Researcher: The target is a Sel1 repeat family protein from unclassified Limnohabitans, possibly just one domain of it: MRGESITLSPLFQSVPEEIQWHQTDANLGYTKAQHRLGLLYLESAIDAGELYQAYKWLFISVALGNETARYDLVEVNTRLDYDQINEAYQLAEDWFEEKFDEEFERDESSWSLELLKWRFALPLVN

The starting nanobody, numbered sequentially along its chain, is: QVQLQESGGGLVQPGGSLRLSCAASGTLFRIHNMGWYRQAPGKERELVASIDFFGGTVYAESVEGRFTISRDNVKNTLYLQMNSLKPEDTAMYYCRDEIFGSWGQGTQVTVSS

Predicted complex (target, then binder):
Amino acid sequence: MRGESITLSPLFQSVPEEIQWHQTDANLGYTKAQHRLGLLYLESAIDAGELYQAYKWLFISVALGNETARYDLVEVNTRLDYDQINEAYQLAEDWFEEKFDEEFERDESSWSLELLKWRFALPLVN
Amino acid sequence: QVQLQESGGGLVQPGGSLRLSCAASGTLFRIHNMGWYRQAPGKERELVASIDFFGGTVYAESVEGRFTISRDNVKNTLYLQMNSLKPEDTAMYYCRDEIFGSWGQGTQVTVSS
Repeated sequence: MRGESITLSPLFQSVPEEIQWHQTDANLGYTKAQHRLGLLYLESAIDAGELYQAYKWLFISVALGNETARYDLVEVNTRLDYDQINEAYQLAEDWFEEKFDEEFERDESSWSLELLKWRFALPLVN
Repeated sequence: QVQLQESGGGLVQPGGSLRLSCAASGTLFRIHNMGWYRQAPGKERELVASIDFFGGTVYAESVEGRFTISRDNVKNTLYLQMNSLKPEDTAMYYCRDEIFGSWGQGTQVTVSS
């Protein structure tokens, strides 16, 4: 069974406008914003690039603990071929590597503390 | 989808050790969020250990200090090192891909004197 249907929020005039609005929260690690962003890309996708963005944000949302996004990730996964999946995975991995590098540049002496901070600072329960 | 195949189970005496392996393959071959579960006869399947995308681990209270989950991203293999085994550890052990929810077929661990 498919996850929740997407409906444009009445606060926005278009899907691209709502997509832009969620970028900040998604990049801060809020898994519900990541899930919403992935759904917006999925429902409005007319080319592979938008499907890659849908896959990226749904993957990140699930990986950070939002299990409700899994069904939608599985759906996007079935719409992509092997090379497309590898490209979309790379977008998600690049996002995590960027966030990981930002944490390590602050303080190498608390490396294990920074990893624990990542685990506790991200919403791992939904 | 990821295909998962467990191995390394068997019969062992109390106090013994086993190392379980889970080989992951398929078009979405990633071992970033994975878990080990077990199911004893007549009981529900329960989480034993998990490892997340960032390398963080969680253990069931009953196995903490005795079991260690780890992974090898080059070999795409998940491990469970089980030390100081007890009869109550007897169960079918399964690995799970927590991203897609896929299960392996399981490997039997029997701890018996």

Modeller: Every structure and effect on binding here is predicted by computer, not measured.

Researcher: What does the nanobody mutant T57Q+F100Y do, in CDR2 and CDR3?

Modeller: The starting design has no reliable placement on the target, so neither old residue has known contacts. The mutant ranks worse. Its placement is also uncertain, leaving no structural explanation, and the start remains our reference.

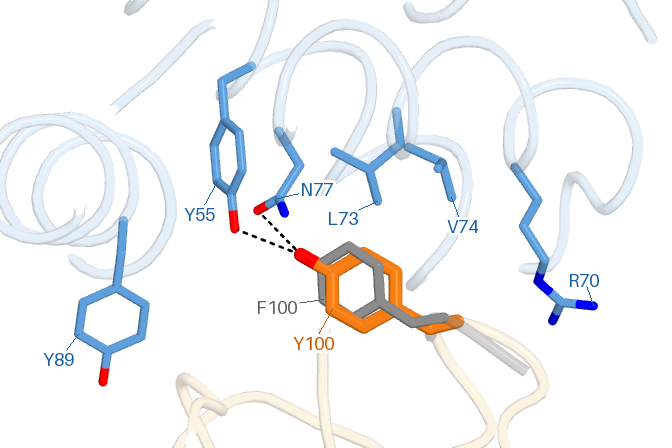
F100Y near target Leu73, Val74 and Asn77, with the old side chain gray, the new one orange and target residues blue. Throughout, dashed lines are the polar contacts of just the one model drawn; a bond that most other predictions lack is treated as absent in the text.

Researcher: And F54R in CDR2, where we likewise can't say what Phe54 touches?

Modeller: It is predicted to be neutral. The model still can't settle on a binding position, so the reference stays.

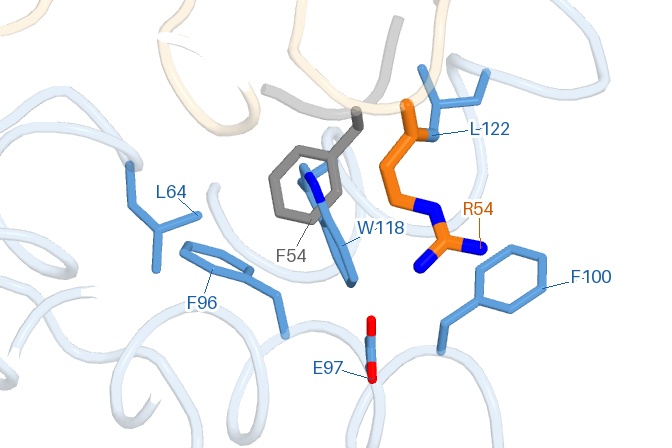
F54R with target Phe96, Glu97, Phe100 and Trp118.

Researcher: What about L28P+F29M, at CDR1 positions with no established partners?

Modeller: This ranks better and becomes the reference. A defined pose emerges, with Pro28 against target Tyr82, Ile85 and Tyr89, and its backbone hydrogen-bonded to Tyr89. Met29 finds no consistent partner. Proline may stiffen the loop into a useful shape, but either swap could be responsible.

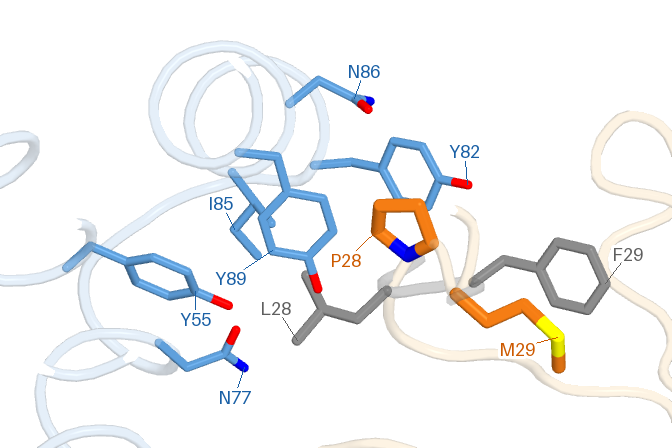
L28P+F29M with target Tyr82, Ile85, Asn86 and Tyr89.

Researcher: In CDR1, Arg30 lies against target Tyr89, hydrogen-bonds to Asn86 and forms a salt bridge with Glu93. How does R30G fare?

Modeller: Predicted affinity is lower, and the pose becomes uncertain. Glycine offers no side chain for these interactions and may also loosen the loop. We keep Arg30.

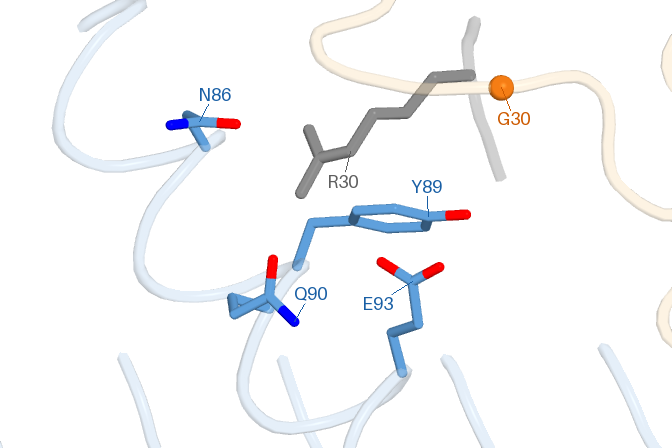
R30G with target Asn86, Tyr89 and Glu93.

Researcher: Take F54R+V58N in CDR2. Phe54 now rests on target Phe96, Phe100, Trp111 and Ser112, while Val58 has no regular contact.

Modeller: The mutant is predicted to bind much more tightly and is the new reference. The nanobody shifts: Arg54 lies on target Phe100, and Asn58 grazes Pro123 and Leu124. The binder's Arg30 gains a backbone hydrogen bond to target Tyr89, while its Asp52 lets go of target Leu113. The new seating may explain the gain. F54R alone was neutral in a different background, so neither swap can take the credit.

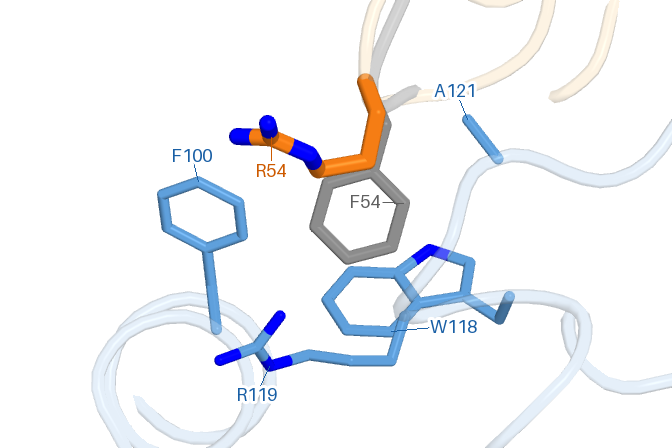
F54R with target Phe100, Trp118 and Arg119, the old binder overlaid on the new pose.

Researcher: The nanobody's own Phe100, in CDR3, sits against target Leu73, Val74 and Asn77. What happens with F100V?

Modeller: It ranks far worse, with no dependable pose. Valine is hydrophobic too, but probably too short to cover this helical patch.

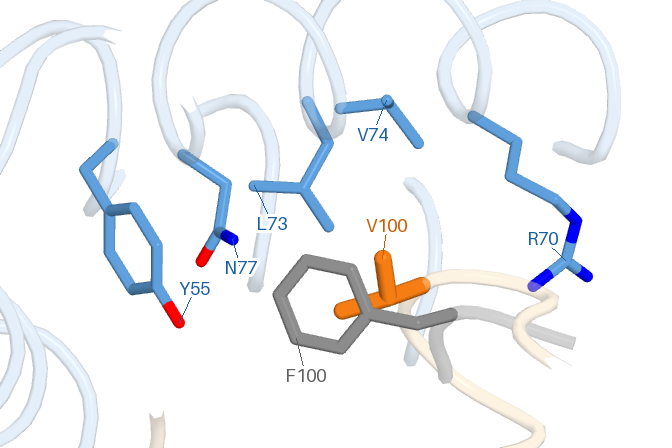
F100V with target Leu73, Val74 and Asn77.

Researcher: And I31M? This CDR1 isoleucine contacts target Phe59, Tyr89, Ala92, Glu93 and Phe96, with a backbone hydrogen bond to Tyr89.

Modeller: Predicted affinity is about the same, so Ile31 stays. Methionine keeps the packing except at Phe96, but lacks that hydrogen bond. Binder Arg30 also loses its backbone bond to Tyr89, while Pro28 gains contact with target Ile85 and Asn86. These changes may offset each other.

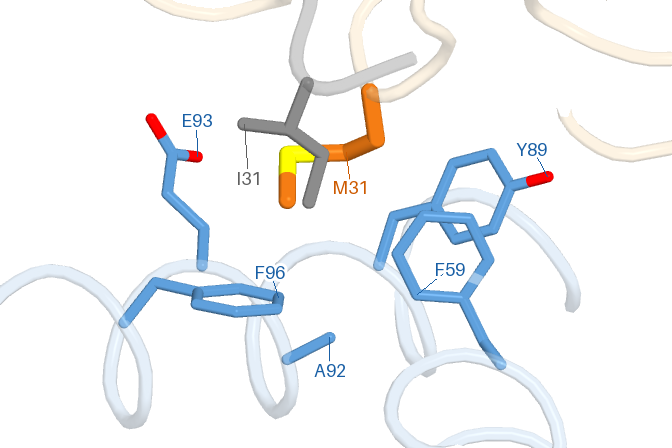
I31M with target Phe59, Tyr89, Ala92, Glu93 and Phe96.

Researcher: How about F100L, replacing the ring that meets target Leu73, Val74 and Asn77?

Modeller: By the model, it is far less likely to bind. Leucine reaches only Leu73, and a hydrogen bond gained between binder Arg30 and target Asn86 doesn't make up the difference. Together with valine, this suggests the patch needs phenylalanine's broad, flat shape as well as hydrophobicity.

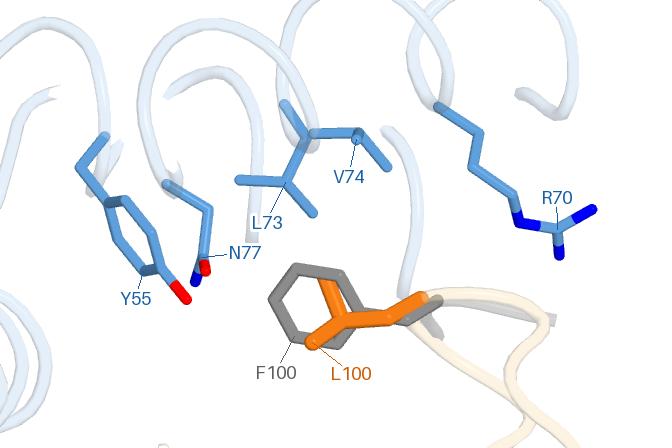
F100L with target Leu73, Val74 and Asn77.

Researcher: Consider I31F+R54F. Ile31 sits among target Phe59, Tyr89, Ala92, Glu93 and Phe96, and Arg54 rests on target Phe100.

Modeller: The pair is predicted to be strongly deleterious. Phe54 still meets target Phe100, but Phe31 holds only Glu93 and Phe96, without the backbone bond to Tyr89. A rigid ring may fit badly where isoleucine and methionine fit, though removing Arg54 could contribute too.

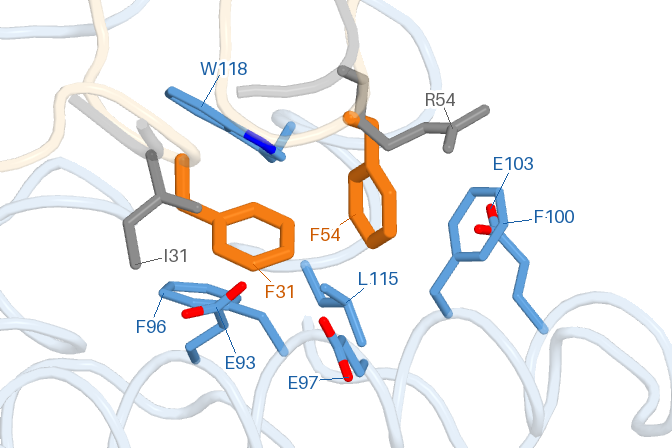
I31F+R54F with target Glu93, Phe96 and Phe100.

Researcher: At the base of CDR3, binder Arg96 is close to another positive residue, target Arg70. What does R96K do?

Modeller: It ranks better, so we carry it forward. Lys96 has no persistent target contact. It is still positive, but the shorter side chain may ease repulsion by staying clear of Arg70. The gain comes despite binder Arg54 moving near the similarly charged target Arg119.

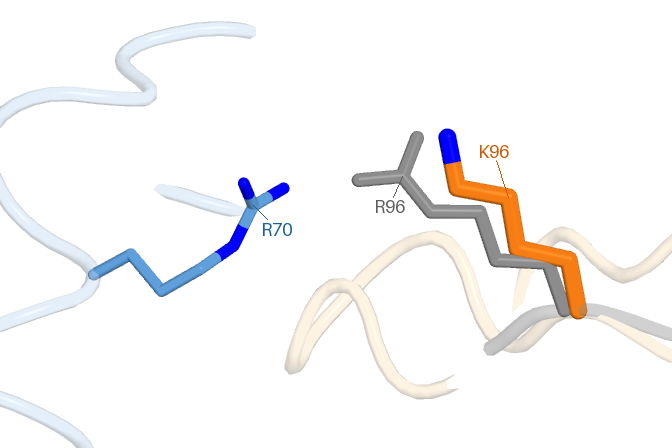
R96K with target Arg70.

Researcher: Gly56 in CDR2 makes no lasting contact. What about G56R?

Modeller: The ranking is essentially unchanged. Arg56 leans on target Ala121, and binder Arg54 is no longer close to target Arg119. Both look helpful, so the contacts don't explain the lack of gain. Gly56 stays.

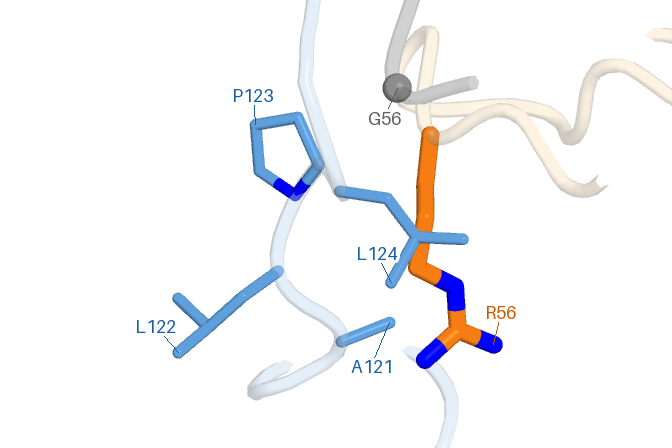
G56R with target Ala121, Leu122, Pro123 and Leu124.

Researcher: And F100K, where the nanobody's phenylalanine covers target Leu73, Val74 and Asn77?

Modeller: It is predicted to bind far more weakly, and no clear pose remains. Like valine and leucine, lysine lacks the ring, and it probably pays an extra price for bringing charge to a largely nonpolar patch.

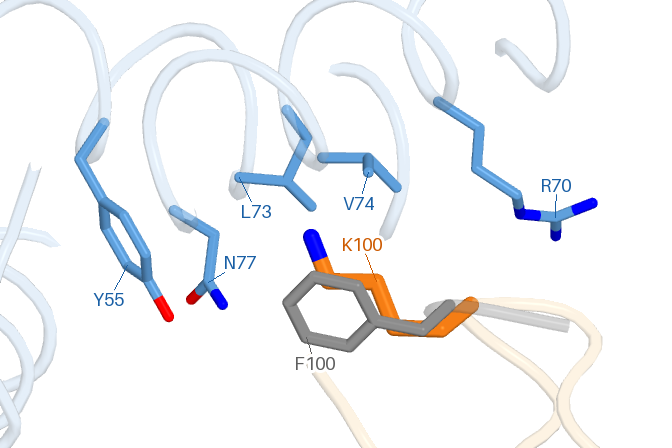
F100K overlaid on the earlier design's pose, with target Arg70, Leu73, Val74 and Asn77.

Researcher: Next door, Gly101 only brushes target Arg70. How does G101A do?

Modeller: Predicted affinity is higher, making this the reference. Ala101 settles against Arg70. The added methyl group plausibly fills a small gap, and alanine may also steady the CDR3 backbone.

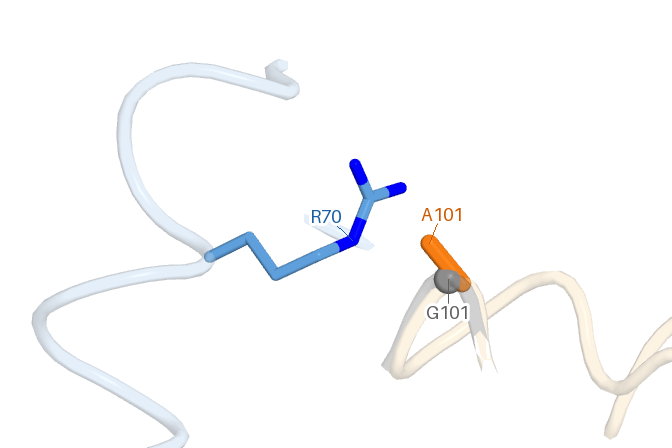
G101A with target Arg70.

Researcher: In CDR1, Thr27 lightly touches target Tyr55, Tyr82 and Tyr89, and Pro28 rests on Tyr89. What about T27V+P28Y?

Modeller: This ranks much worse, and the model can no longer place the nanobody reliably. Losing proline's constraint, adding a bulky ring or removing threonine's hydroxyl could each disturb the loop. The pair doesn't tell us which.

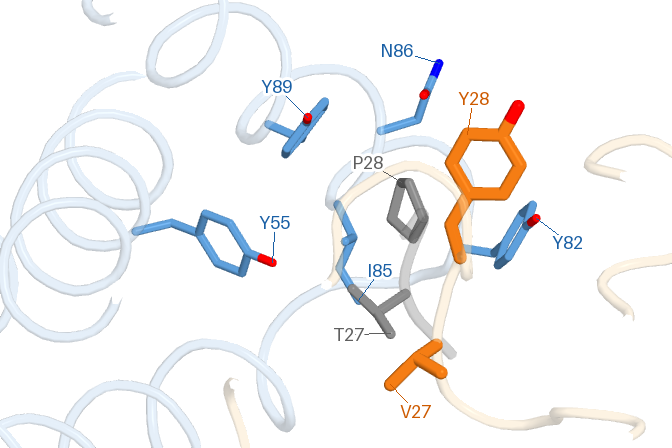
T27V+P28Y with target Tyr55, Tyr82, Ile85 and Tyr89.

Researcher: And T27Y alone, replacing the threonine that skims those target tyrosines?

Modeller: It is much less likely to bind, by the model. Tyr27 only grazes target Asn77, Tyr82 and Tyr89, and the pose moves. Binder Arg30 loses its packing on Tyr89 and Glu93 and its backbone bond to Tyr89, though it gains a hydrogen bond to Asn86. Binder Pro28 picks up target Ile85, and Phe53 picks up target Phe96. The larger side chain seems to pull CDR1 out of a better arrangement.

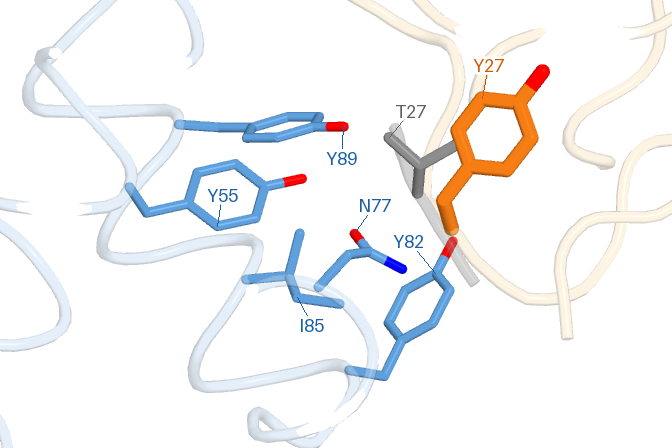
T27Y with target Tyr55, Asn77, Tyr82 and Tyr89.

Researcher: Phe53 in CDR2 lies against target Trp118. What does F53R do?

Modeller: Predicted affinity is far lower. Arg53 touches both Trp118 and target Phe96, but binder His32 loses its hydrogen bond to target Tyr89, and Ile99 loses contact with target Val62. A charged, flexible side chain may suit this aromatic surface poorly and unsettle the other loops.

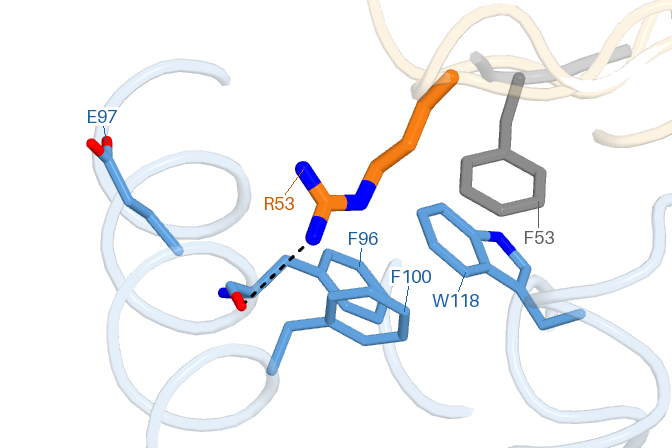
F53R with target Phe96 and Trp118.

Researcher: Which design comes out best overall?

Modeller: The one carrying L28P+F29M+F54R+V58N+R96K+G101A. It ranks far better than the start and has a confidently predicted interface: QVQLQESGGGLVQPGGSLRLSCAASGTPMRIHNMGWYRQAPGKERELVASIDFRGGTNYAESVEGRFTISRDNVKNTLYLQMNSLKPEDTAMYYCKDEIFASWGQGTQVTVSS

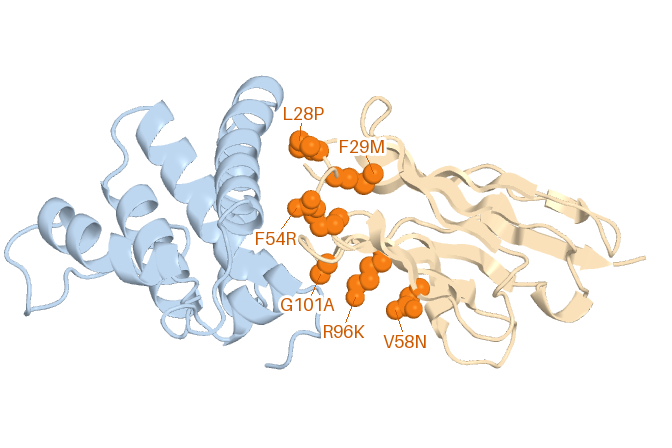
The whole final complex, with the target pale blue, the binder pale orange and side chains that differ from the start as orange spheres.

Researcher: So what does this target want from a binder?

Modeller: The predictions favor a CDR1 gathered around target Tyr89, which binder Pro28, Arg30, Ile31 and His32 all contact. Position 30 suits a long, positive side chain that pairs with target Glu93. Position 31 suits a nonaromatic hydrophobic one, isoleucine or methionine, against target Phe59.

In CDR3, they favor phenylalanine at 100 over target Leu73, Val74 and Asn77. Beside target Arg70, alanine is preferred to glycine at 101, and lysine to arginine at 96. Binder Glu98 and Ile99 make backbone hydrogen bonds to Arg70, and Ile99 covers target Phe59, Val62 and Ala63, although neither position is varied here. In CDR2, they favor the aromatic Phe53 against target Trp118, with Arg54 and Asn58 supported only as a pair.

The swaps to avoid, by the model, are tyrosine at 27, glycine at 30, arginine at 53, and valine, leucine or lysine at 100. T27V+P28Y and I31F+R54F also fare badly, as does T57Q+F100Y in the starting design, but only the pairs can be judged.